# Tuning an antibody against a putative repressor-like protein

The target is a putative repressor-like protein, or possibly one domain of it. Its site combines a helix near the start of the chain with a loop region farther along.

Target sequence: MSIISERIQEALYAKDMKQSDLVEKTGISKSSISTYISGAFEPKQKNLYKIAKALNVDPSWLIGNDVPMDMEGNGLFSNYELASFAVKIRNDLEAQQLLKIYYNELTKENRKLLIEIAKGLSGN

Starting antibody Fv: VH: QVHLEESGGGLVKPGGSLRLSCVASGFDFSRWPMSWIRQAPGKGLEWLSYINYNGDITSNADSMKGRFTISRDNARSSLYLQVHSLRVEDTAVYYCARIESLTSPAKDYVDHWGQGTLVTVSS VL: QSALTQPPSASGTPGQRVTISCSGSSSNIGAGFVHWYQQLPGTAPKLLIYSDRFRSSGVPDRFSGSRSGTSASLAISGLRSEDEADYYCAAGEKGKNNLVFGTGTKVTVL

Co-folded model of the target and the binder:
Amino acid sequence: MSIISERIQEALYAKDMKQSDLVEKTGISKSSISTYISGAFEPKQKNLYKIAKALNVDPSWLIGNDVPMDMEGNGLFSNYELASFAVKIRNDLEAQQLLKIYYNELTKENRKLLIEIAKGLSGN
Amino acid sequence: QVHLEESGGGLVKPGGSLRLSCVASGFDFSRWPMSWIRQAPGKGLEWLSYINYNGDITSNADSMKGRFTISRDNARSSLYLQVHSLRVEDTAVYYCARIESLTSPAKDYVDHWGQGTLVTVSS
Amino acid sequence: QSALTQPPSASGTPGQRVTISCSGSSSNIGAGFVHWYQQLPGTAPKLLIYSDRFRSSGVPDRFSGSRSGTSASLAISGLRSEDEADYYCAAGEKGKNNLVFGTGTKVTVL
Repeated sequence: MSIISERIQEALYAKDMKQSDLVEKTGISKSSISTYISGAFEPKQKNLYKIAKALNVDPSWLIGNDVPMDMEGNGLFSNYELASFAVKIRNDLEAQQLLKIYYNELTKENRKLLIEIAKGLSGN
Repeated sequence: QVHLEESGGGLVKPGGSLRLSCVASGFDFSRWPMSWIRQAPGKGLEWLSYINYNGDITSNADSMKGRFTISRDNARSSLYLQVHSLRVEDTAVYYCARIESLTSPAKDYVDHWGQGTLVTVSS
Repeated sequence: QSALTQPPSASGTPGQRVTISCSGSSSNIGAGFVHWYQQLPGTAPKLLIYSDRFRSSGVPDRFSGSRSGTSASLAISGLRSEDEADYYCAAGEKGKNNLVFGTGTKVTVL
């Protein structure tokens, strides 16, 4: 059993997904998905990325590297931590206002400046 | 190779304090939640404390609340446990533990352990 | 805090199958996954089985795990002398960032 096939199975189990859900989300044929899960064939890079996206896992994790499984948000928070912050944000009008300004009103340059200001206020 | 090395244990009198340290190597420490777990001689494993990857979220076992403080320094790849008001029943091997965090806390597990540091509390 | 319940001991002769039960509640095993740790004498614990049934790297396939409802089981088939160790199940609790460990089972190879 290849490391990729094992990690596909782990992710399906952890995410409470069936093989058919993976077929639907990736658009990859049922027969190909079946061979990737059994380990008969390994997905090439294009299909690997589709599978990682459908499972919402880090592609680097999927190929066997020692990184956390979930990389949603790409480096700052796990999915668990993001869900925890989402609960806090739901009840925090000032945080909601900040997010609206950030996404709806600031340029990319000014988003970077805002981050620098916030770092300065935090003591570095 | 994931490696976790605890230190700071030793002999201390009841009421004393210790600071336990754990130095991590072989992985990007700043991306992983961590815990402290202890084992009294001849006894089972007891979870003590949890800290998320950047230190924003911590939690402690109810029995240890107020006496144990977990912290981390990501620049030094180090995890700490400050232990106050030590009692004889705190005598144990203290383990540093790396946590694989999944979609729900009820699914989390320890994927790597250190070798432990012995704390002995005796008058 | 409650522990998960395990038998205190289990034994078998080389080649036999040994099973270890782990019993919890709807707030721990019933809400998440069960994990298993092996502790050889004088050493730190190590991950054996995670997420109910997946073997950690280097763990032979004679170790297997399962979970049903609020209970879980670890099976060791083809028992060998090097399997003599303490075994702990573990689970997280719903809504907390903790781990609840089982009471531990000493496996003896006769």

Numbering is sequential along each chain. Antibody residues are marked heavy or light, and all others belong to the target. Structures and outcomes alike come from computer prediction rather than measurement, so real binding may differ.

Initially, the light chain meets the helix at Gln9, Glu10, Tyr13 and Ala14, while the heavy chain reaches Ala14, Lys15, Asp58 and the loop from Asp66 to Met69. Each trial mutates the best design so far, called the reference, and is compared with it.

## 1. What do heavy Y53I and heavy R98Y do together?

Prediction: The pair ranks far worse, and the starting design remains the reference.

Heavy Tyr53 in CDR-H2 has no steady target contact beforehand, whereas heavy Arg98 in CDR-H3 forms a salt bridge with Asp66. The variant yields no reliable pose to inspect. Losing that charge pair is a plausible cause, though neither mutation is tested alone.

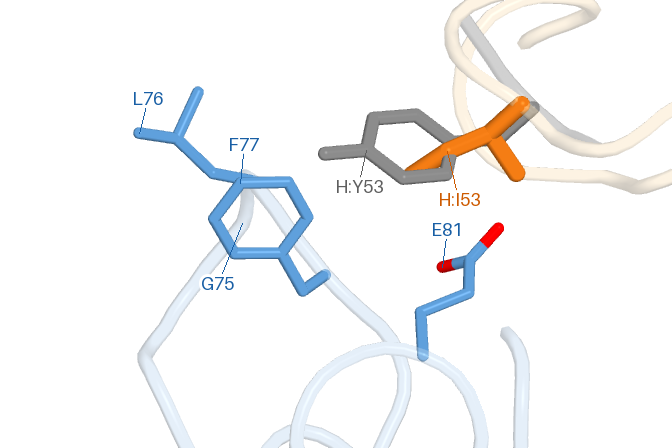
Heavy Y53I laid onto the earlier pose near Leu76, Phe77 and Glu81, with the old side chain gray, the new one orange and the target blue. Dashes in these pictures mark polar contacts in a single prediction; the text counts only contacts that most of the models share.

## 2. How does pairing heavy Y109R with light S51I play out?

Prediction: The modelled interface improves, making this variant the reference.

In CDR-L2, light Ser51 only grazes Tyr13, while the larger, hydrophobic isoleucine packs against both Tyr13 and Glu10. In CDR-H3, heavy Tyr109 has no steady contact, and arginine just brushes Glu10. The pose shifts, and heavy Lys107 loses its hydrogen bond to the Ala14 backbone. Fuller packing on the helix may explain the gain, but this trial cannot separate the mutations.

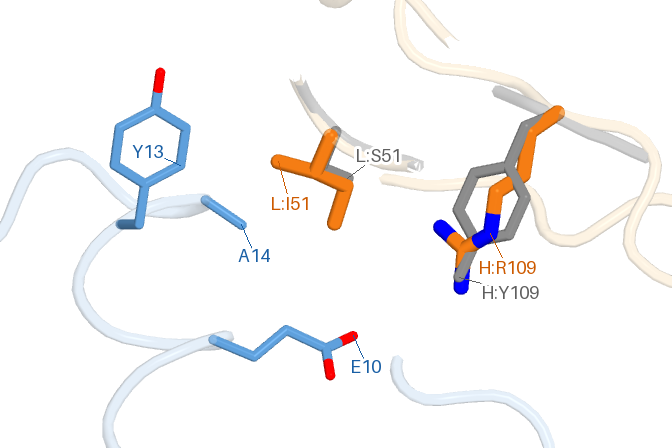
Light S51I and heavy Y109R near Glu10, Tyr13 and Ala14, with the old binder laid onto the new pose.

## 3. What happens with light R53Y?

Prediction: Computed binding holds level, so the reference stays.

Arginine and tyrosine at this CDR-L2 position both lie against Tyr13, although the pose moves. The contact seems to need neither a positive charge nor a second aromatic ring.

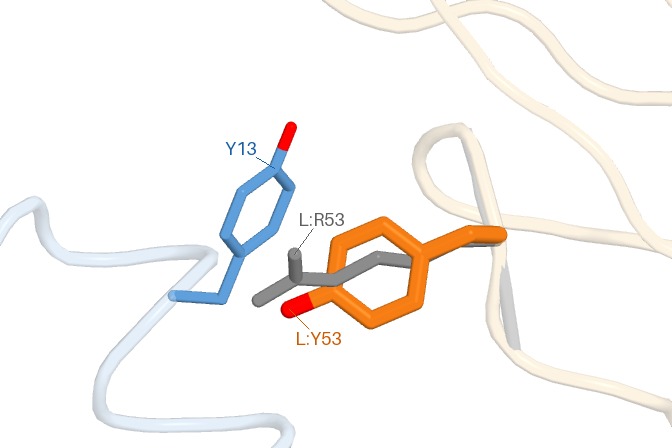
Light R53Y beside Tyr13, with the old binder laid onto the new pose.

## 4. What is the effect of light F54I?

Prediction: This mutation is predicted to diminish binding and is dropped.

Light Phe54 in CDR-L2 spreads across Gln9, Glu10 and Tyr13. Isoleucine keeps only Glu10, in a shifted pose. A compact, branched side chain probably cannot cover as much helix as a flat ring.

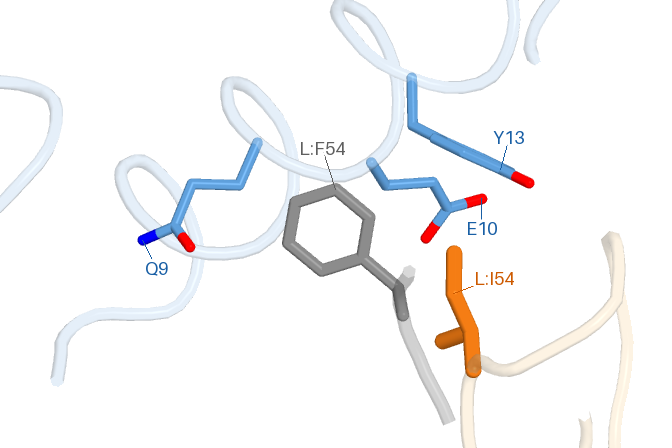
Light F54I with Gln9, Glu10 and Tyr13.

## 5. How does heavy Y53K fare?

Prediction: Lysine is predicted to stabilize the complex, and the variant becomes the reference.

In the outgoing reference, heavy Tyr53 rests on Gly73 and Asn74. Lysine instead makes a faint contact with Glu72. The pose shifts, bringing heavy Ile57 against Phe77 and heavy Pro105 against Tyr80. A positive charge should suit the acidic neighbor, but the rearrangement may contribute too.

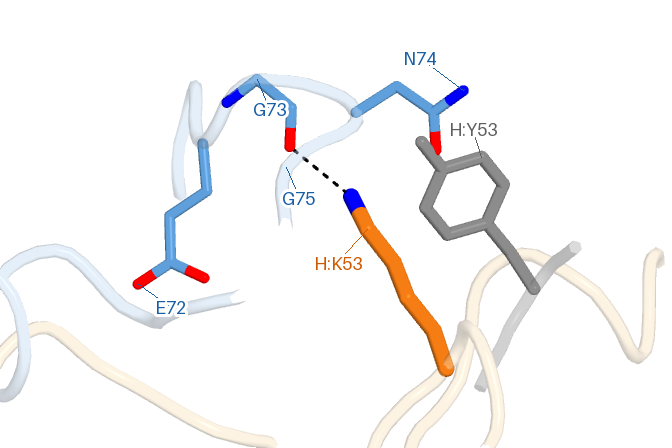
Heavy Y53K alongside Glu72, Gly73, Asn74 and Gly75.

## 6. What comes of heavy I57T?

Prediction: The variant ranks about the same and is set aside.

Heavy Ile57 in CDR-H2 leans on Phe77, while the smaller, polar threonine finds no consistent partner. That hydrophobic contact apparently contributes little.

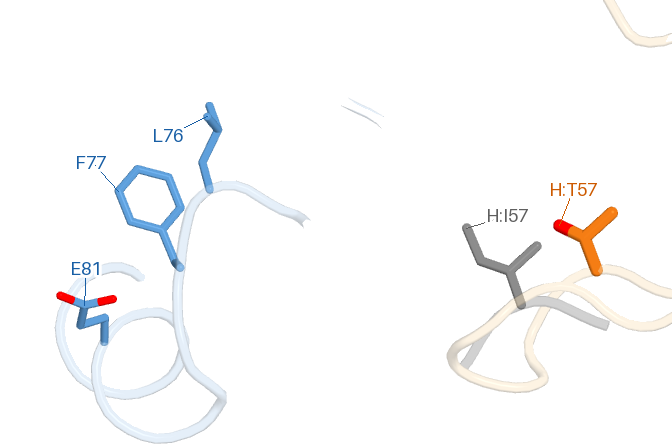
Heavy I57T near Leu76, Phe77 and Glu81.

## 7. How does the complex respond to heavy F27Y?

Prediction: The modelled interface is about as good as before, and the reference stands.

Either ring at this CDR-H1 position only skims Asp66, so the added hydroxyl gains no clear interaction. Heavy Ile57 loses its contact with Phe77, again without evident cost.

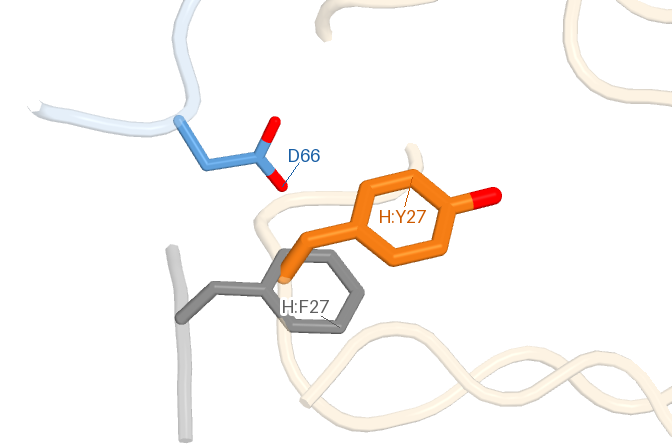
Heavy F27Y next to Asp66.

## 8. What does heavy L102N do?

Prediction: Computed binding is essentially unchanged, so leucine stays.

Heavy Leu102 in CDR-H3 packs against Met69. The polar asparagine trades this for glancing contacts with Ala14, Met69, Asp70 and Tyr80, and heavy Lys107 regains its hydrogen bond to the Ala14 backbone. These gains may offset the lost hydrophobic packing.

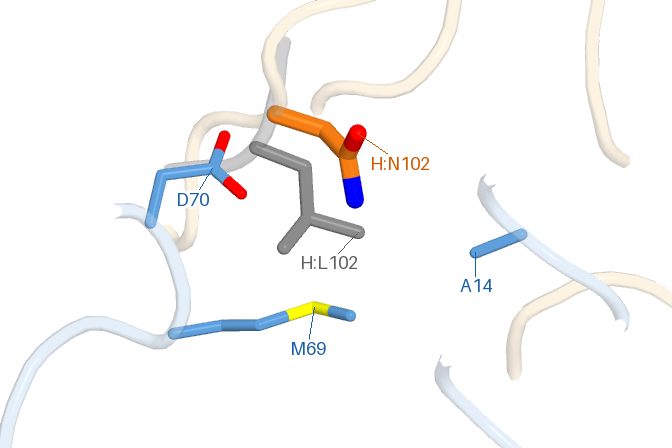
Heavy L102N among Ala14, Met69 and Asp70.

## 9. Where does light G95N lead?

Prediction: It ranks roughly level with the reference and is not kept.

Neither glycine nor asparagine at this CDR-L3 position touches the target steadily, which fits the flat result. Elsewhere, heavy Lys53 settles more closely against Glu72, with no clear benefit.

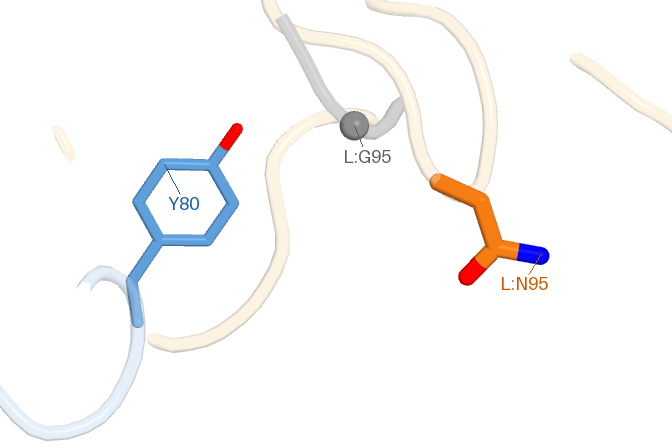
Light G95N with Tyr80.

## 10. What follows from light F54L?

Prediction: Computed binding goes down, and phenylalanine is retained.

Like isoleucine, leucine keeps the contact with Glu10 but gives up Gln9 and Tyr13. Two aliphatic replacements showing the same loss suggest that hydrophobicity alone is not enough, and that the ring's size and shape matter.

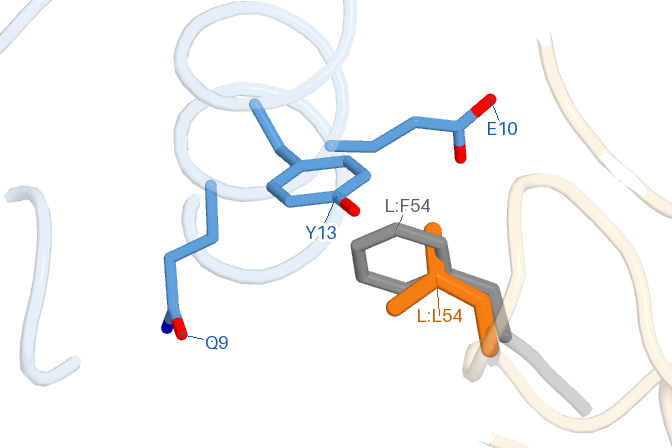
Light F54L with Gln9, Glu10 and Tyr13.

## 11. What is the result of light Y50E?

Prediction: The modelled interface deteriorates, so the mutation is discarded.

Light Tyr50, a framework residue, packs against Glu10 and hydrogen bonds to it. Glutamate still makes contact but loses the hydrogen bond and puts two negative charges close together, which probably repel. Heavy Trp32 also loses its packing on Asp66, as does heavy Ile57 on Phe77.

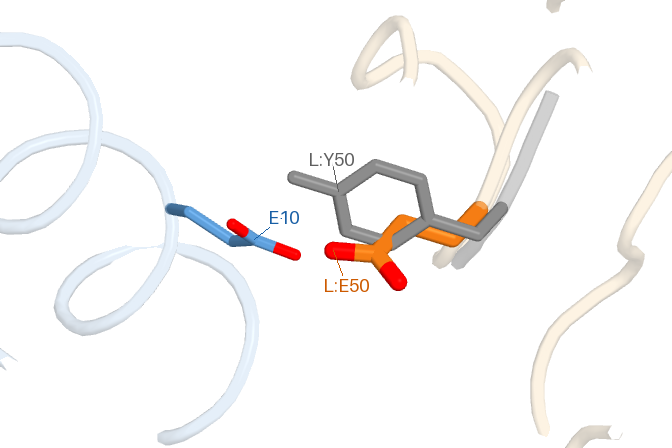
Light Y50E beside Glu10.

## 12. What happens when heavy R109Y restores the original residue?

Prediction: The ranking hardly moves, and the reference keeps arginine.

Both side chains merely graze Glu10. Light Ile51 loses its packing on Glu10, and heavy Ile57 its packing on Phe77, without a clear penalty. Since arginine is dispensable in this background, light S51I is the likelier source of the gain in trial 2.

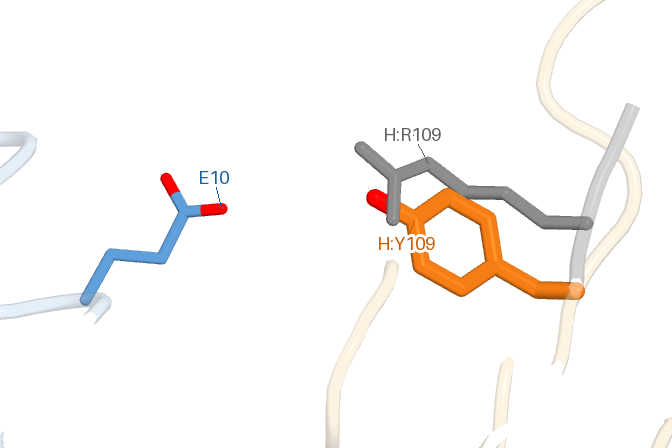
Heavy R109Y near Glu10.

## 13. How does heavy E100H fare?

Prediction: Histidine is predicted to boost binding, and this variant takes over as the reference.

Heavy Glu100 in CDR-H3 hydrogen bonds to the Met69 backbone. Histidine preserves a hydrogen bond there and adds packing against Pro68. The ring probably helps by serving both purposes, and removing a negative charge near an acidic loop may also count.

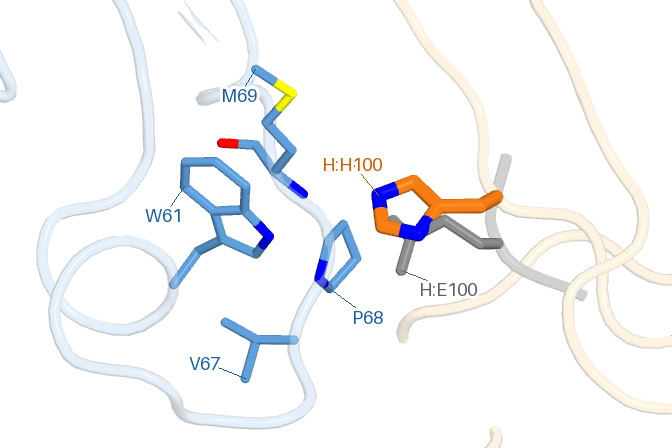
Heavy E100H with Trp61, Val67, Pro68 and Met69.

## 14. What is the effect of light R53Q?

Prediction: Computed binding stays about where it is, and the mutation is not adopted.

Glutamine lies against Tyr13, as arginine and tyrosine do. Charged, aromatic and neutral polar side chains thus all appear able to supply this contact.

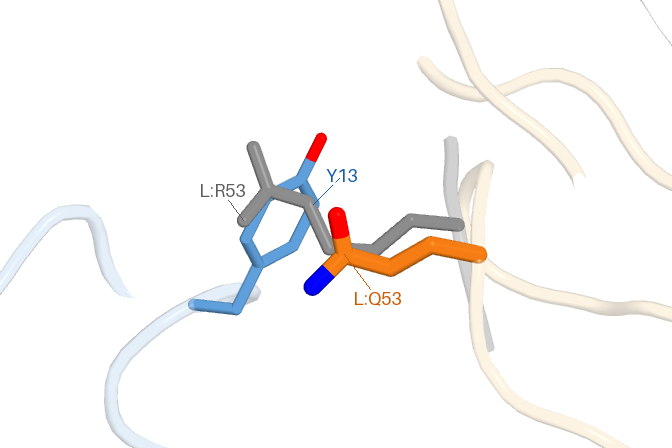
Light R53Q beside Tyr13.

## The resulting design

The best design comes from trial 13 and carries heavy Y53K, E100H and Y109R, plus light S51I. It ranks far better than the start, with a confidently predicted interface.

Its sequence: VH: QVHLEESGGGLVKPGGSLRLSCVASGFDFSRWPMSWIRQAPGKGLEWLSYINKNGDITSNADSMKGRFTISRDNARSSLYLQVHSLRVEDTAVYYCARIHSLTSPAKDRVDHWGQGTLVTVSS VL: QSALTQPPSASGTPGQRVTISCSGSSSNIGAGFVHWYQQLPGTAPKLLIYIDRFRSSGVPDRFSGSRSGTSASLAISGLRSEDEADYYCAAGEKGKNNLVFGTGTKVTVL

In this model, heavy Lys53 forms a salt bridge with Glu72, heavy Ile57 rests on Glu81, and heavy Thr103 makes a backbone hydrogen bond to Asp70.

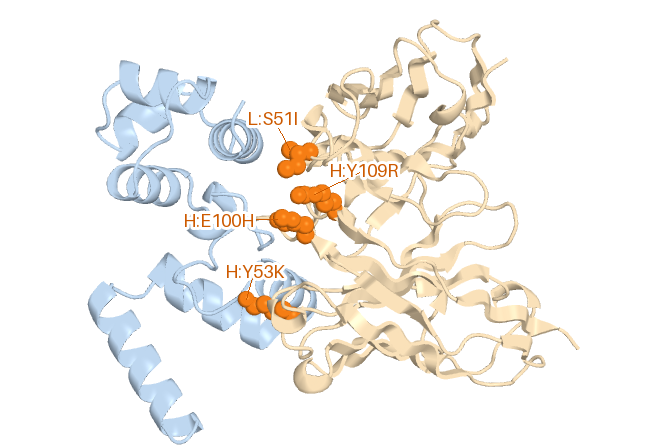
The whole final complex, with the target pale blue, the binder pale orange and side chains that differ from the start as orange spheres.

## What this target wants from a binder

On the helix, the predictions favor broad packing: an aromatic ring at light 54 spanning Gln9, Glu10 and Tyr13, a hydrophobic isoleucine at light 51, and a tyrosine at light 50 to hydrogen bond with Glu10. Light Asp52 hydrogen bonds to Tyr13 and light Phe33 covers Ala14, though neither is varied.

Along the loops, they favor positive charges facing acidic residues, with heavy Lys53 at Glu72, heavy Arg98 at Asp66 and heavy Arg31 at Asp58. Only the lysine is tested alone. Heavy Arg31 and heavy Trp32 also cover Val67 and Pro68, while heavy 100 suits a histidine that both packs on Pro68 and bonds to the Met69 backbone.

Heavy 27, 57, 102 and 109 and light 53 and 95 tolerate the replacements tried. The predictions argue against a negative charge at light 50, isoleucine or leucine at light 54, and the combination of heavy Y53I with R98Y, which removes Asp66's salt bridge partner.